The surface this binder covers on the oxalurate catabolism protein HpxZ runs along an alanine-rich helix, across neighboring loops and into a pocket lined with arginines and hydrophobic side chains. The binder is a 65-residue miniprotein that meets it with two helices and a C-terminal tail. All structures and binding effects here are computed, not measured.

The target: MNTEEINRPDVLDAVTAAFNRYEQALTGNDIAVLDALFWHDARTVRLGAGENLYGIDEIRAFRAARPSAGLDRTLQNTVITTFGDAFAVCSTEFTRAGTEKIGRQQQTWVKFPSGWRIVAAQVSLMS

The starting binder: SKYASGLTYDELVARYRRRFDRLYREIAREARRQLRARGLAGTPQGPAALAAIELQLSAETFVFN

Modelled complex:
Amino acid sequence: MNTEEINRPDVLDAVTAAFNRYEQALTGNDIAVLDALFWHDARTVRLGAGENLYGIDEIRAFRAARPSAGLDRTLQNTVITTFGDAFAVCSTEFTRAGTEKIGRQQQTWVKFPSGWRIVAAQVSLMS
Amino acid sequence: SKYASGLTYDELVARYRRRFDRLYREIAREARRQLRARGLAGTPQGPAALAAIELQLSAETFVFN
Repeated sequence: MNTEEINRPDVLDAVTAAFNRYEQALTGNDIAVLDALFWHDARTVRLGAGENLYGIDEIRAFRAARPSAGLDRTLQNTVITTFGDAFAVCSTEFTRAGTEKIGRQQQTWVKFPSGWRIVAAQVSLMS
Repeated sequence: SKYASGLTYDELVARYRRRFDRLYREIAREARRQLRARGLAGTPQGPAALAAIELQLSAETFVFN
């Protein structure tokens, strides 16, 4: 991959918009938008701080079952990197009320004909 | 467990809800233990302290993104 293919402005803008749409949907608990932003496939993986979800069916069931309280957060040190026109990694730290621990979330995005989708995600808390 | 092969959507949701219910009960138990360890049980400051401990335990257990 040539360096000029990394962070092309048009691709970076598109992924940044998708990332921001995720954040708005998360903090507003918009389940329909969250589901639309995830890849609808058995190979999609979400590794949470307390759960490992394999495939879109487990992700959907988990999201439907989880409480809606405690979703608000503040992001820090967000890094978005795009590689060509169809692949990106979004990384961020976050804080939430109730703990001083720093959260971290990383998402792998792929562009499909229907748009950008999260194909893998991980979340952790620093001790 | 990787995933619940053969379960319906409703069965998966119910399984996750039972796990959350168990975790909330564990949080409540641990919060009361910490409150007692701090000597705050039965004090005027106790209810606010318990709420703060529960919020911290919840925020550190349920990292929903």

Each round edits the incumbent, the best design so far.

Is binding diminished in the Y16N/N65T variant? No, it is predicted to hold about level, and the starting design stays. Binder position 16 trades packing on target L53, A61 and F62 for contact with A65 and a hydrogen bond to A61's backbone. The binder's last side chain switches its hydrogen bonds from target R73 and R96 to R46 and Q105. Gains may offset losses.

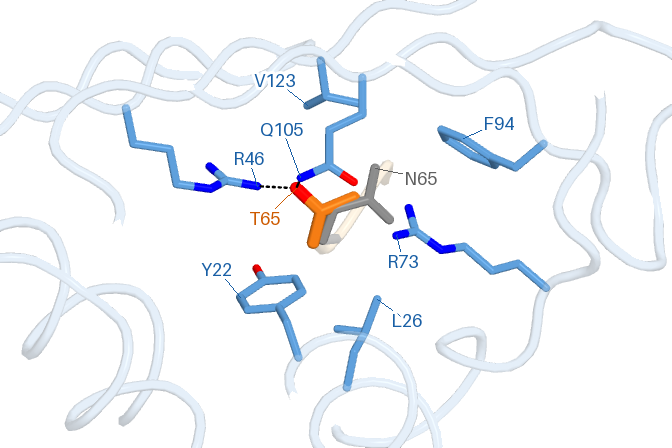
N65T near target R46, R73 and Q105, with the old side chain gray, the new one orange and target residues blue. Each close-up shows one of several predicted models, with close polar atoms joined by dashes; the text counts only contacts that most of the models share.

Would you keep N65D or drop it? Keep it; predicted binding improves, giving a new incumbent. Where asparagine makes hydrogen bonds to target R73 and R96, aspartate forms salt bridges with both. A negative charge of nearly the same shape plausibly suits this arginine-rich pocket.

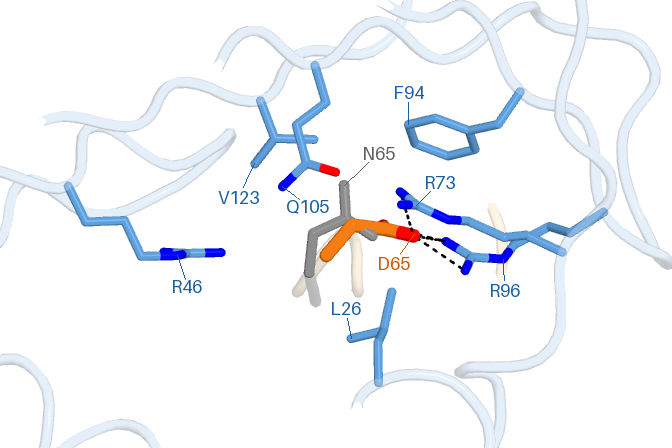
N65D among target R46, R73, F94 and R96.

What does V13E do to binding? It impairs predicted binding, so valine stays. Valine rests against target A61 and A65, while glutamate shifts to A64 and A65. These alanines offer no countercharge, probably making them poor neighbors for an acid.

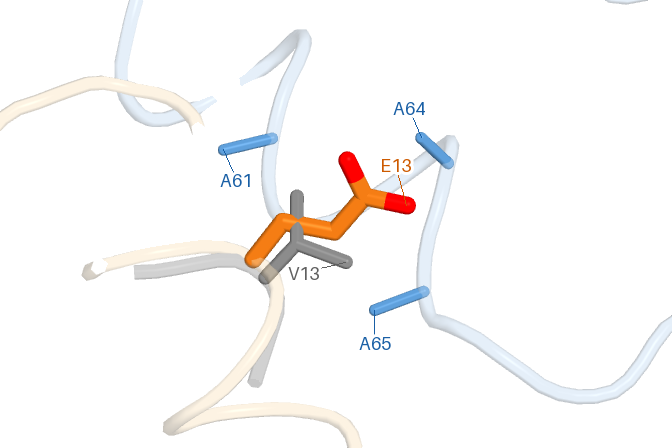
V13E beside target A61, A64 and A65.

If you tried S5Y, what would you anticipate? Essentially no change is predicted, and the incumbent stands. Serine, in the binder's N-terminal loop, only grazes target E58 at this stage, and the larger tyrosine finds no lasting partner.

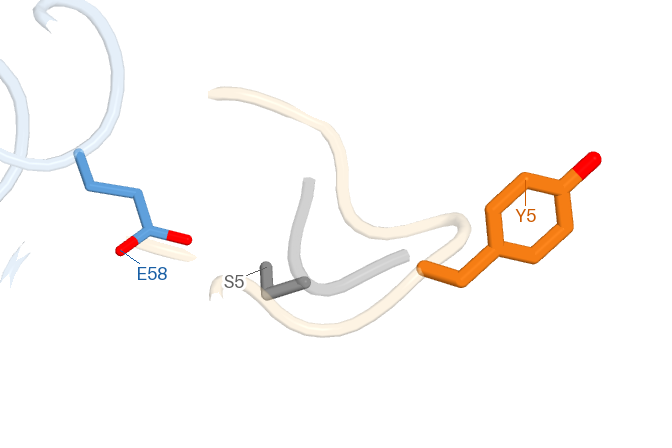
S5Y near target E58.

Is binding preserved, improved or reduced following R19K? Preserved, by prediction, and arginine stays. Both side chains reach from the binder's first helix to hydrogen-bond with the backbone of target G50, so either seems able to do the job.

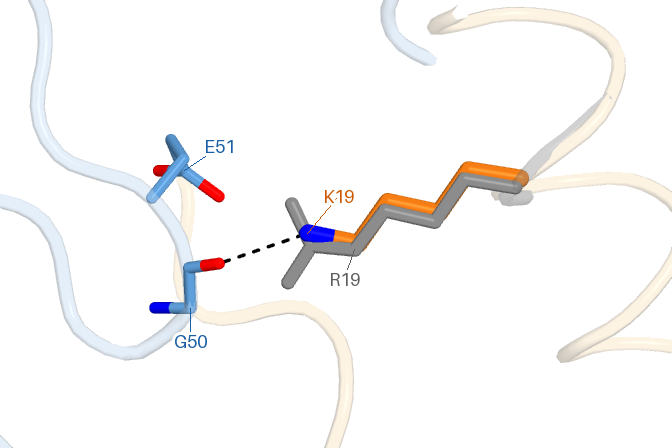
R19K beside target G50 and E51.

Does Y16L/Y24E diminish binding? No, predicted binding is enhanced, and both edits join the incumbent. On the first helix, leucine keeps tyrosine's contacts with target F62 and A65 but releases A61, while glutamate largely gives up Y24's packing on target P67. Leucine may fit its hydrophobic patch more neatly, but the contacts don't explain the gain, and neither edit can claim it alone.

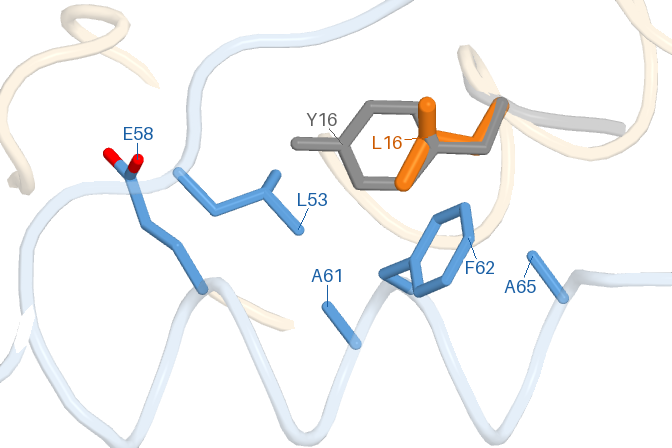
Y16L near target A61, F62 and A65.

Is L16P/F20L one to keep or to drop? Drop it; modelled binding suffers. Proline still touches target F62 and A65, but tends to disrupt helices. Leucine at 20 retains target A65 and R66 while losing F62 and P67, and binder Y9 comes away from target R60 and A61. Either edit could be responsible.

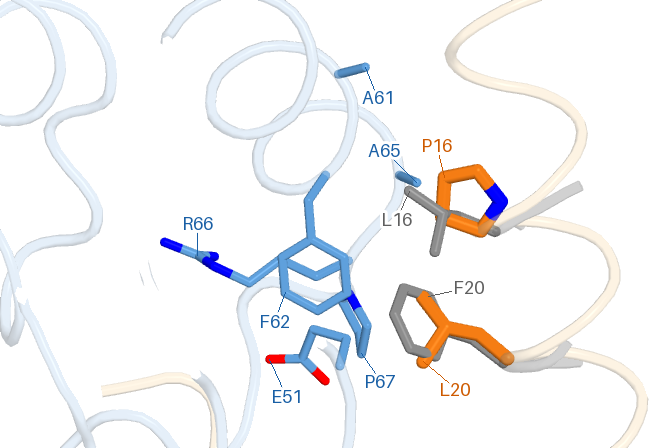
L16P and F20L with target F62, A65, R66 and P67.

What does F20M do to binding? It weakens it in the prediction, so phenylalanine stays. Methionine holds on to target F62, A65 and R66 but misses P67. A broad, rigid ring seems to span this patch better than a flexible chain.

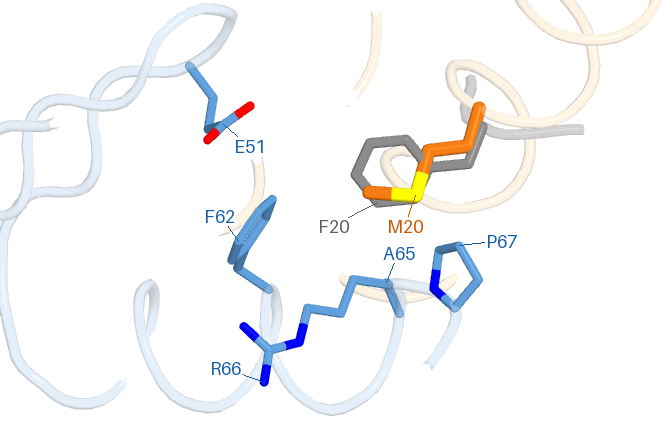
F20M with target F62, A65, R66 and P67.

What would you expect from Y3F/F64D? A decline is predicted, and neither edit is kept. Binder position 3 still lies against target D57 and E58. In the tail, the new aspartate forms salt bridges with target R46 and R66 but loses the ring's contact with P67, and binder D65 loses its bridge to target R73. The tail is the likelier culprit, though the pairing leaves that open.

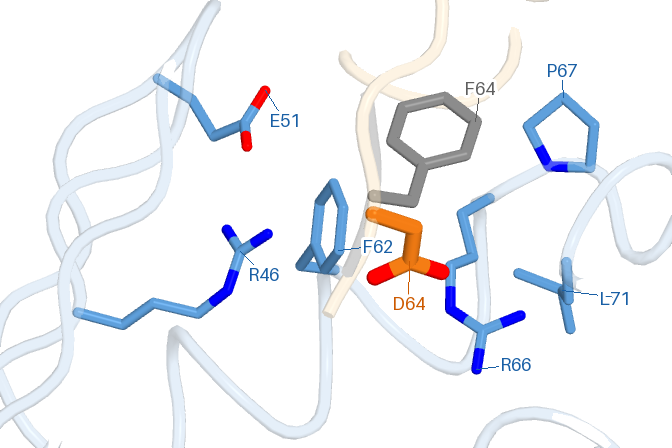
F64D among target R46, F62, R66 and P67.

Does Y3L preserve, improve or reduce binding? It improves predicted binding and enters the incumbent. Tyrosine in this loop leans on target D57 and E58, whereas leucine touches only E58. The contacts offer no clear reason for the gain.

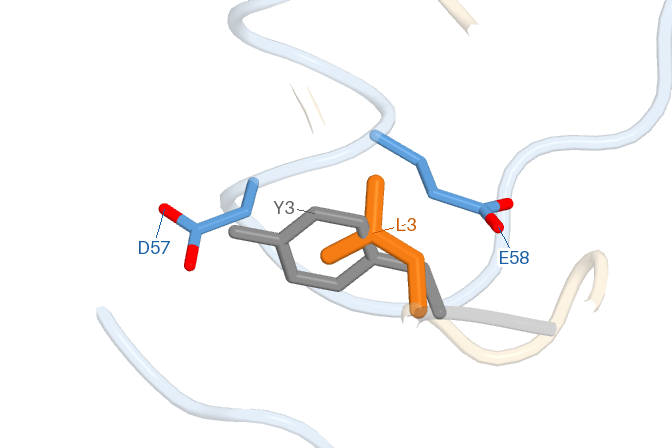
Y3L beside target D57 and E58.

Is binding diminished in the F64V/D65T variant? Yes, predicted binding falls, and the incumbent stands. Valine keeps target F62 and R66 but falls short of P67. Threonine hydrogen-bonds to target R73, but the salt bridges to R73 and R96 are gone. The two effects can't be separated here.

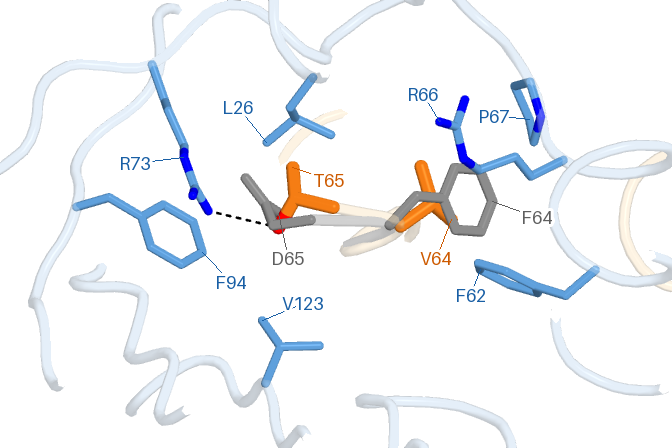
F64V and D65T with target F62, R66, P67 and R73.

Would you keep L3K/F20M or drop it? Drop it; predicted binding suffers badly. Lysine only brushes target Y54 and E58, giving up leucine's packing without gaining a salt bridge, and methionine again misses target P67. F20M alone costs less on an earlier incumbent, which suggests that L3K adds to the damage.

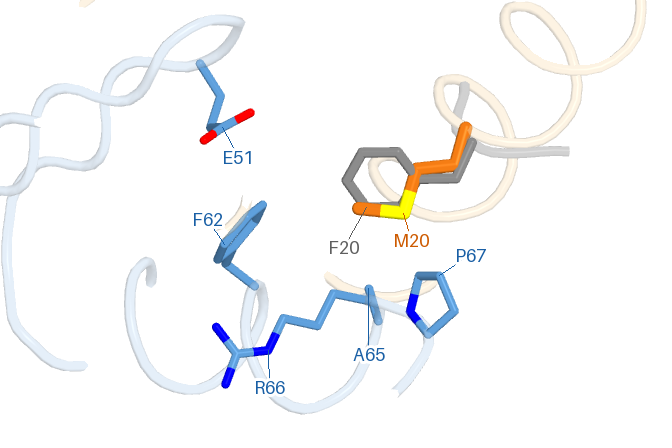
F20M near target F62, R66 and P67.

How does F64M/D65I affect binding? It impairs modelled binding and is set aside. Methionine maintains the packing on target F62, R66 and P67. Isoleucine nestles against target L26, R73, F94 and V123, but loses the salt bridges and the backbone hydrogen bonds to Y22, R46 and Q105. Hydrophobic bulk may leave the pocket's polar groups unsatisfied.

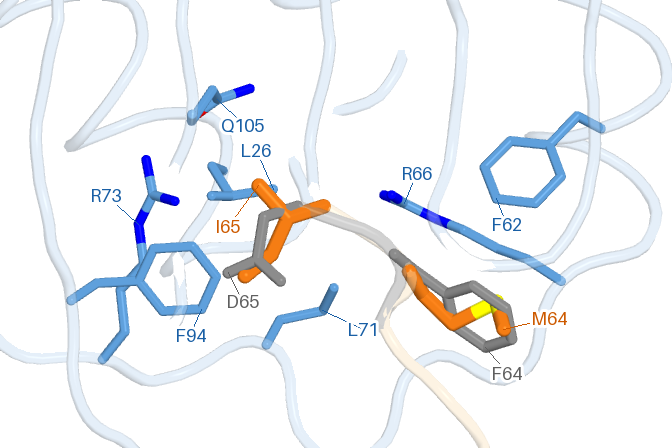
F64M and D65I among target L26, F62, R66, R73 and F94.

If you tried L16N/D65T, what would you anticipate? A large predicted decline, so the incumbent stays. Asparagine swaps leucine's packing on target F62 and A65 for a hydrogen bond to A61's backbone. Threonine swaps the salt bridges for hydrogen bonds to target R46 and Q105. The same residues are neutral in the first round, but here they displace ones from winning rounds, so there is probably more to lose.

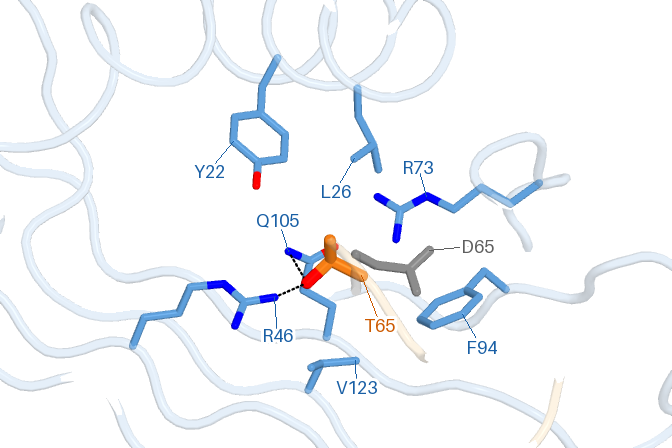
D65T near target Y22, R46, R73 and Q105.

Is binding preserved, improved or reduced following D65G? Roughly preserved in the prediction, and aspartate stays. Glycine forfeits the salt bridges yet keeps backbone hydrogen bonds to target Y22 and Q105. Meanwhile, the backbones of binder A59 and F62 bond to target R96, and binder V63 reaches target F94. These gains may compensate, so the charge looks dispensable.

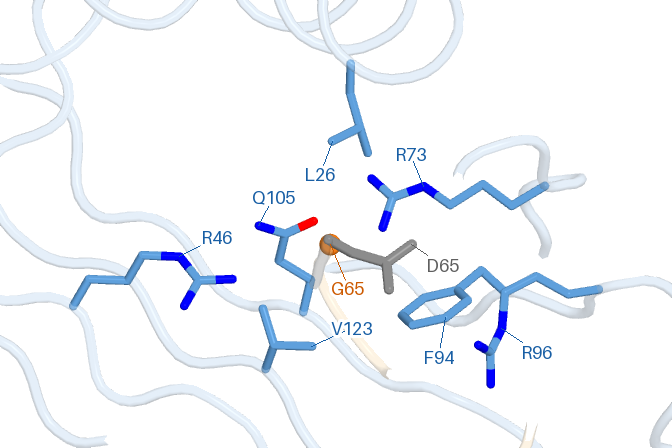
D65G among target R73, F94, R96 and Q105.

Does D21R diminish binding? No, predicted binding is about the same, and the incumbent is unchanged. Neither residue at this first-helix position makes steady contact with the target, which probably explains why reversing the charge matters so little.

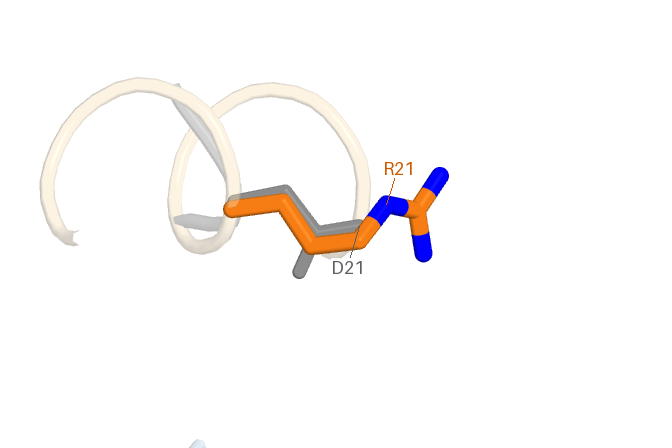
D21R, with no target residue close enough to draw.

Should L12H be kept or dropped? Dropped; computed binding suffers. Leucine on the first helix lies across target E58 and A61, while histidine retains only A61. The more polar ring seems a poorer fit against the target's helix.

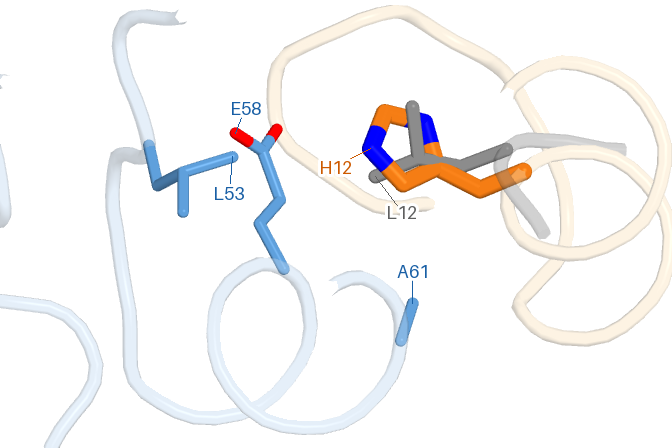
L12H near target L53, E58 and A61.

What does R17K/F64M do to binding? It leaves predicted binding about unchanged, and neither edit is adopted. Lysine stays against target A65 but loses arginine's hydrogen bond to the A64 backbone. Methionine covers target F62 and R66, while the binder's own F62 takes over the contact with target P67. This tolerance points to isoleucine as the likelier problem in F64M/D65I.

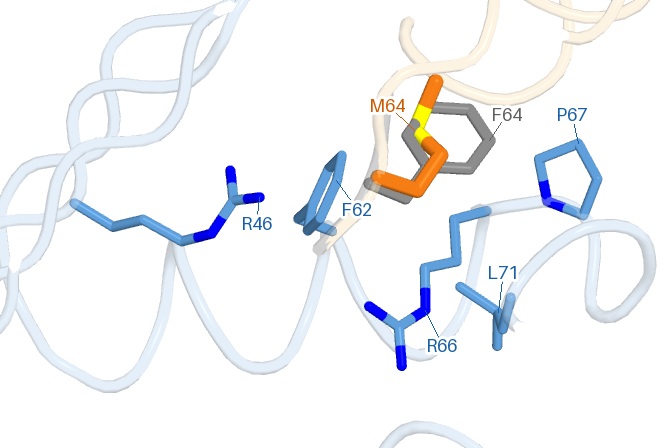
F64M with target R46, F62, R66 and P67.

What outcome would you expect from Q56I? A predicted decline, so glutamine stays. Both side chains sit on the binder's second helix and touch target G98, leaving the loss unexplained by the contacts.

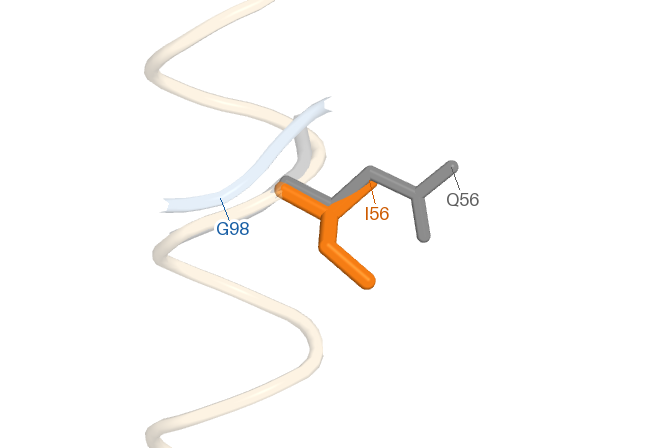
Q56I beside target G98.

The best design carries Y3L/Y16L/Y24E/N65D. It is predicted to bind far better than the start, with a confidently modelled interface.

Its sequence: SKLASGLTYDELVARLRRRFDRLEREIAREARRQLRARGLAGTPQGPAALAAIELQLSAETFVFD

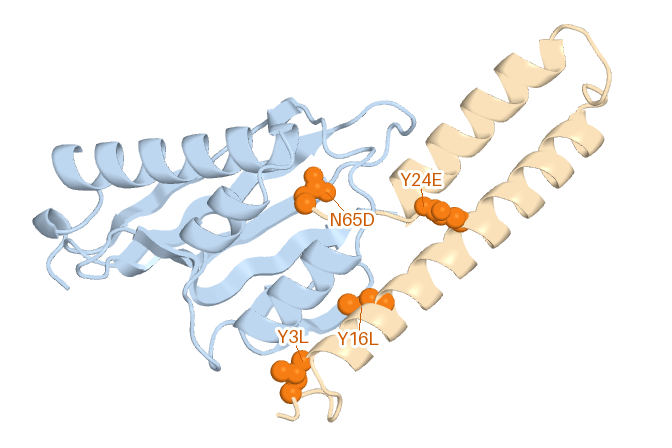
The final complex, with the target pale blue, the binder pale orange and side chains that differ from the start as orange spheres.

Against the target's helix, the predictions favor a hydrophobic face: binder L12, V13 and L16 over target A61, F62 and A65, with the ring of binder F20 extending to target P67. They also prefer leucine to tyrosine at binder position 3. Binder R17 and R19 bond to the target's backbone, though lysine appears tolerable at both. On the second helix, Q56 is preferred to isoleucine, and binder E60 forms a salt bridge with target K101 that no edit tests.

In the binder's tail, the predictions favor a large hydrophobic residue at 64, phenylalanine or perhaps methionine, followed by aspartate or glycine with its backbone bonded to target Y22 and Q105. They argue against histidine at binder position 12, glutamate at 13 and methionine at 20. Less certainly, because the edits come in pairs, they discourage lysine at 3, proline or asparagine at 16, leucine at 20, aspartate or valine at 64, and threonine or isoleucine at 65.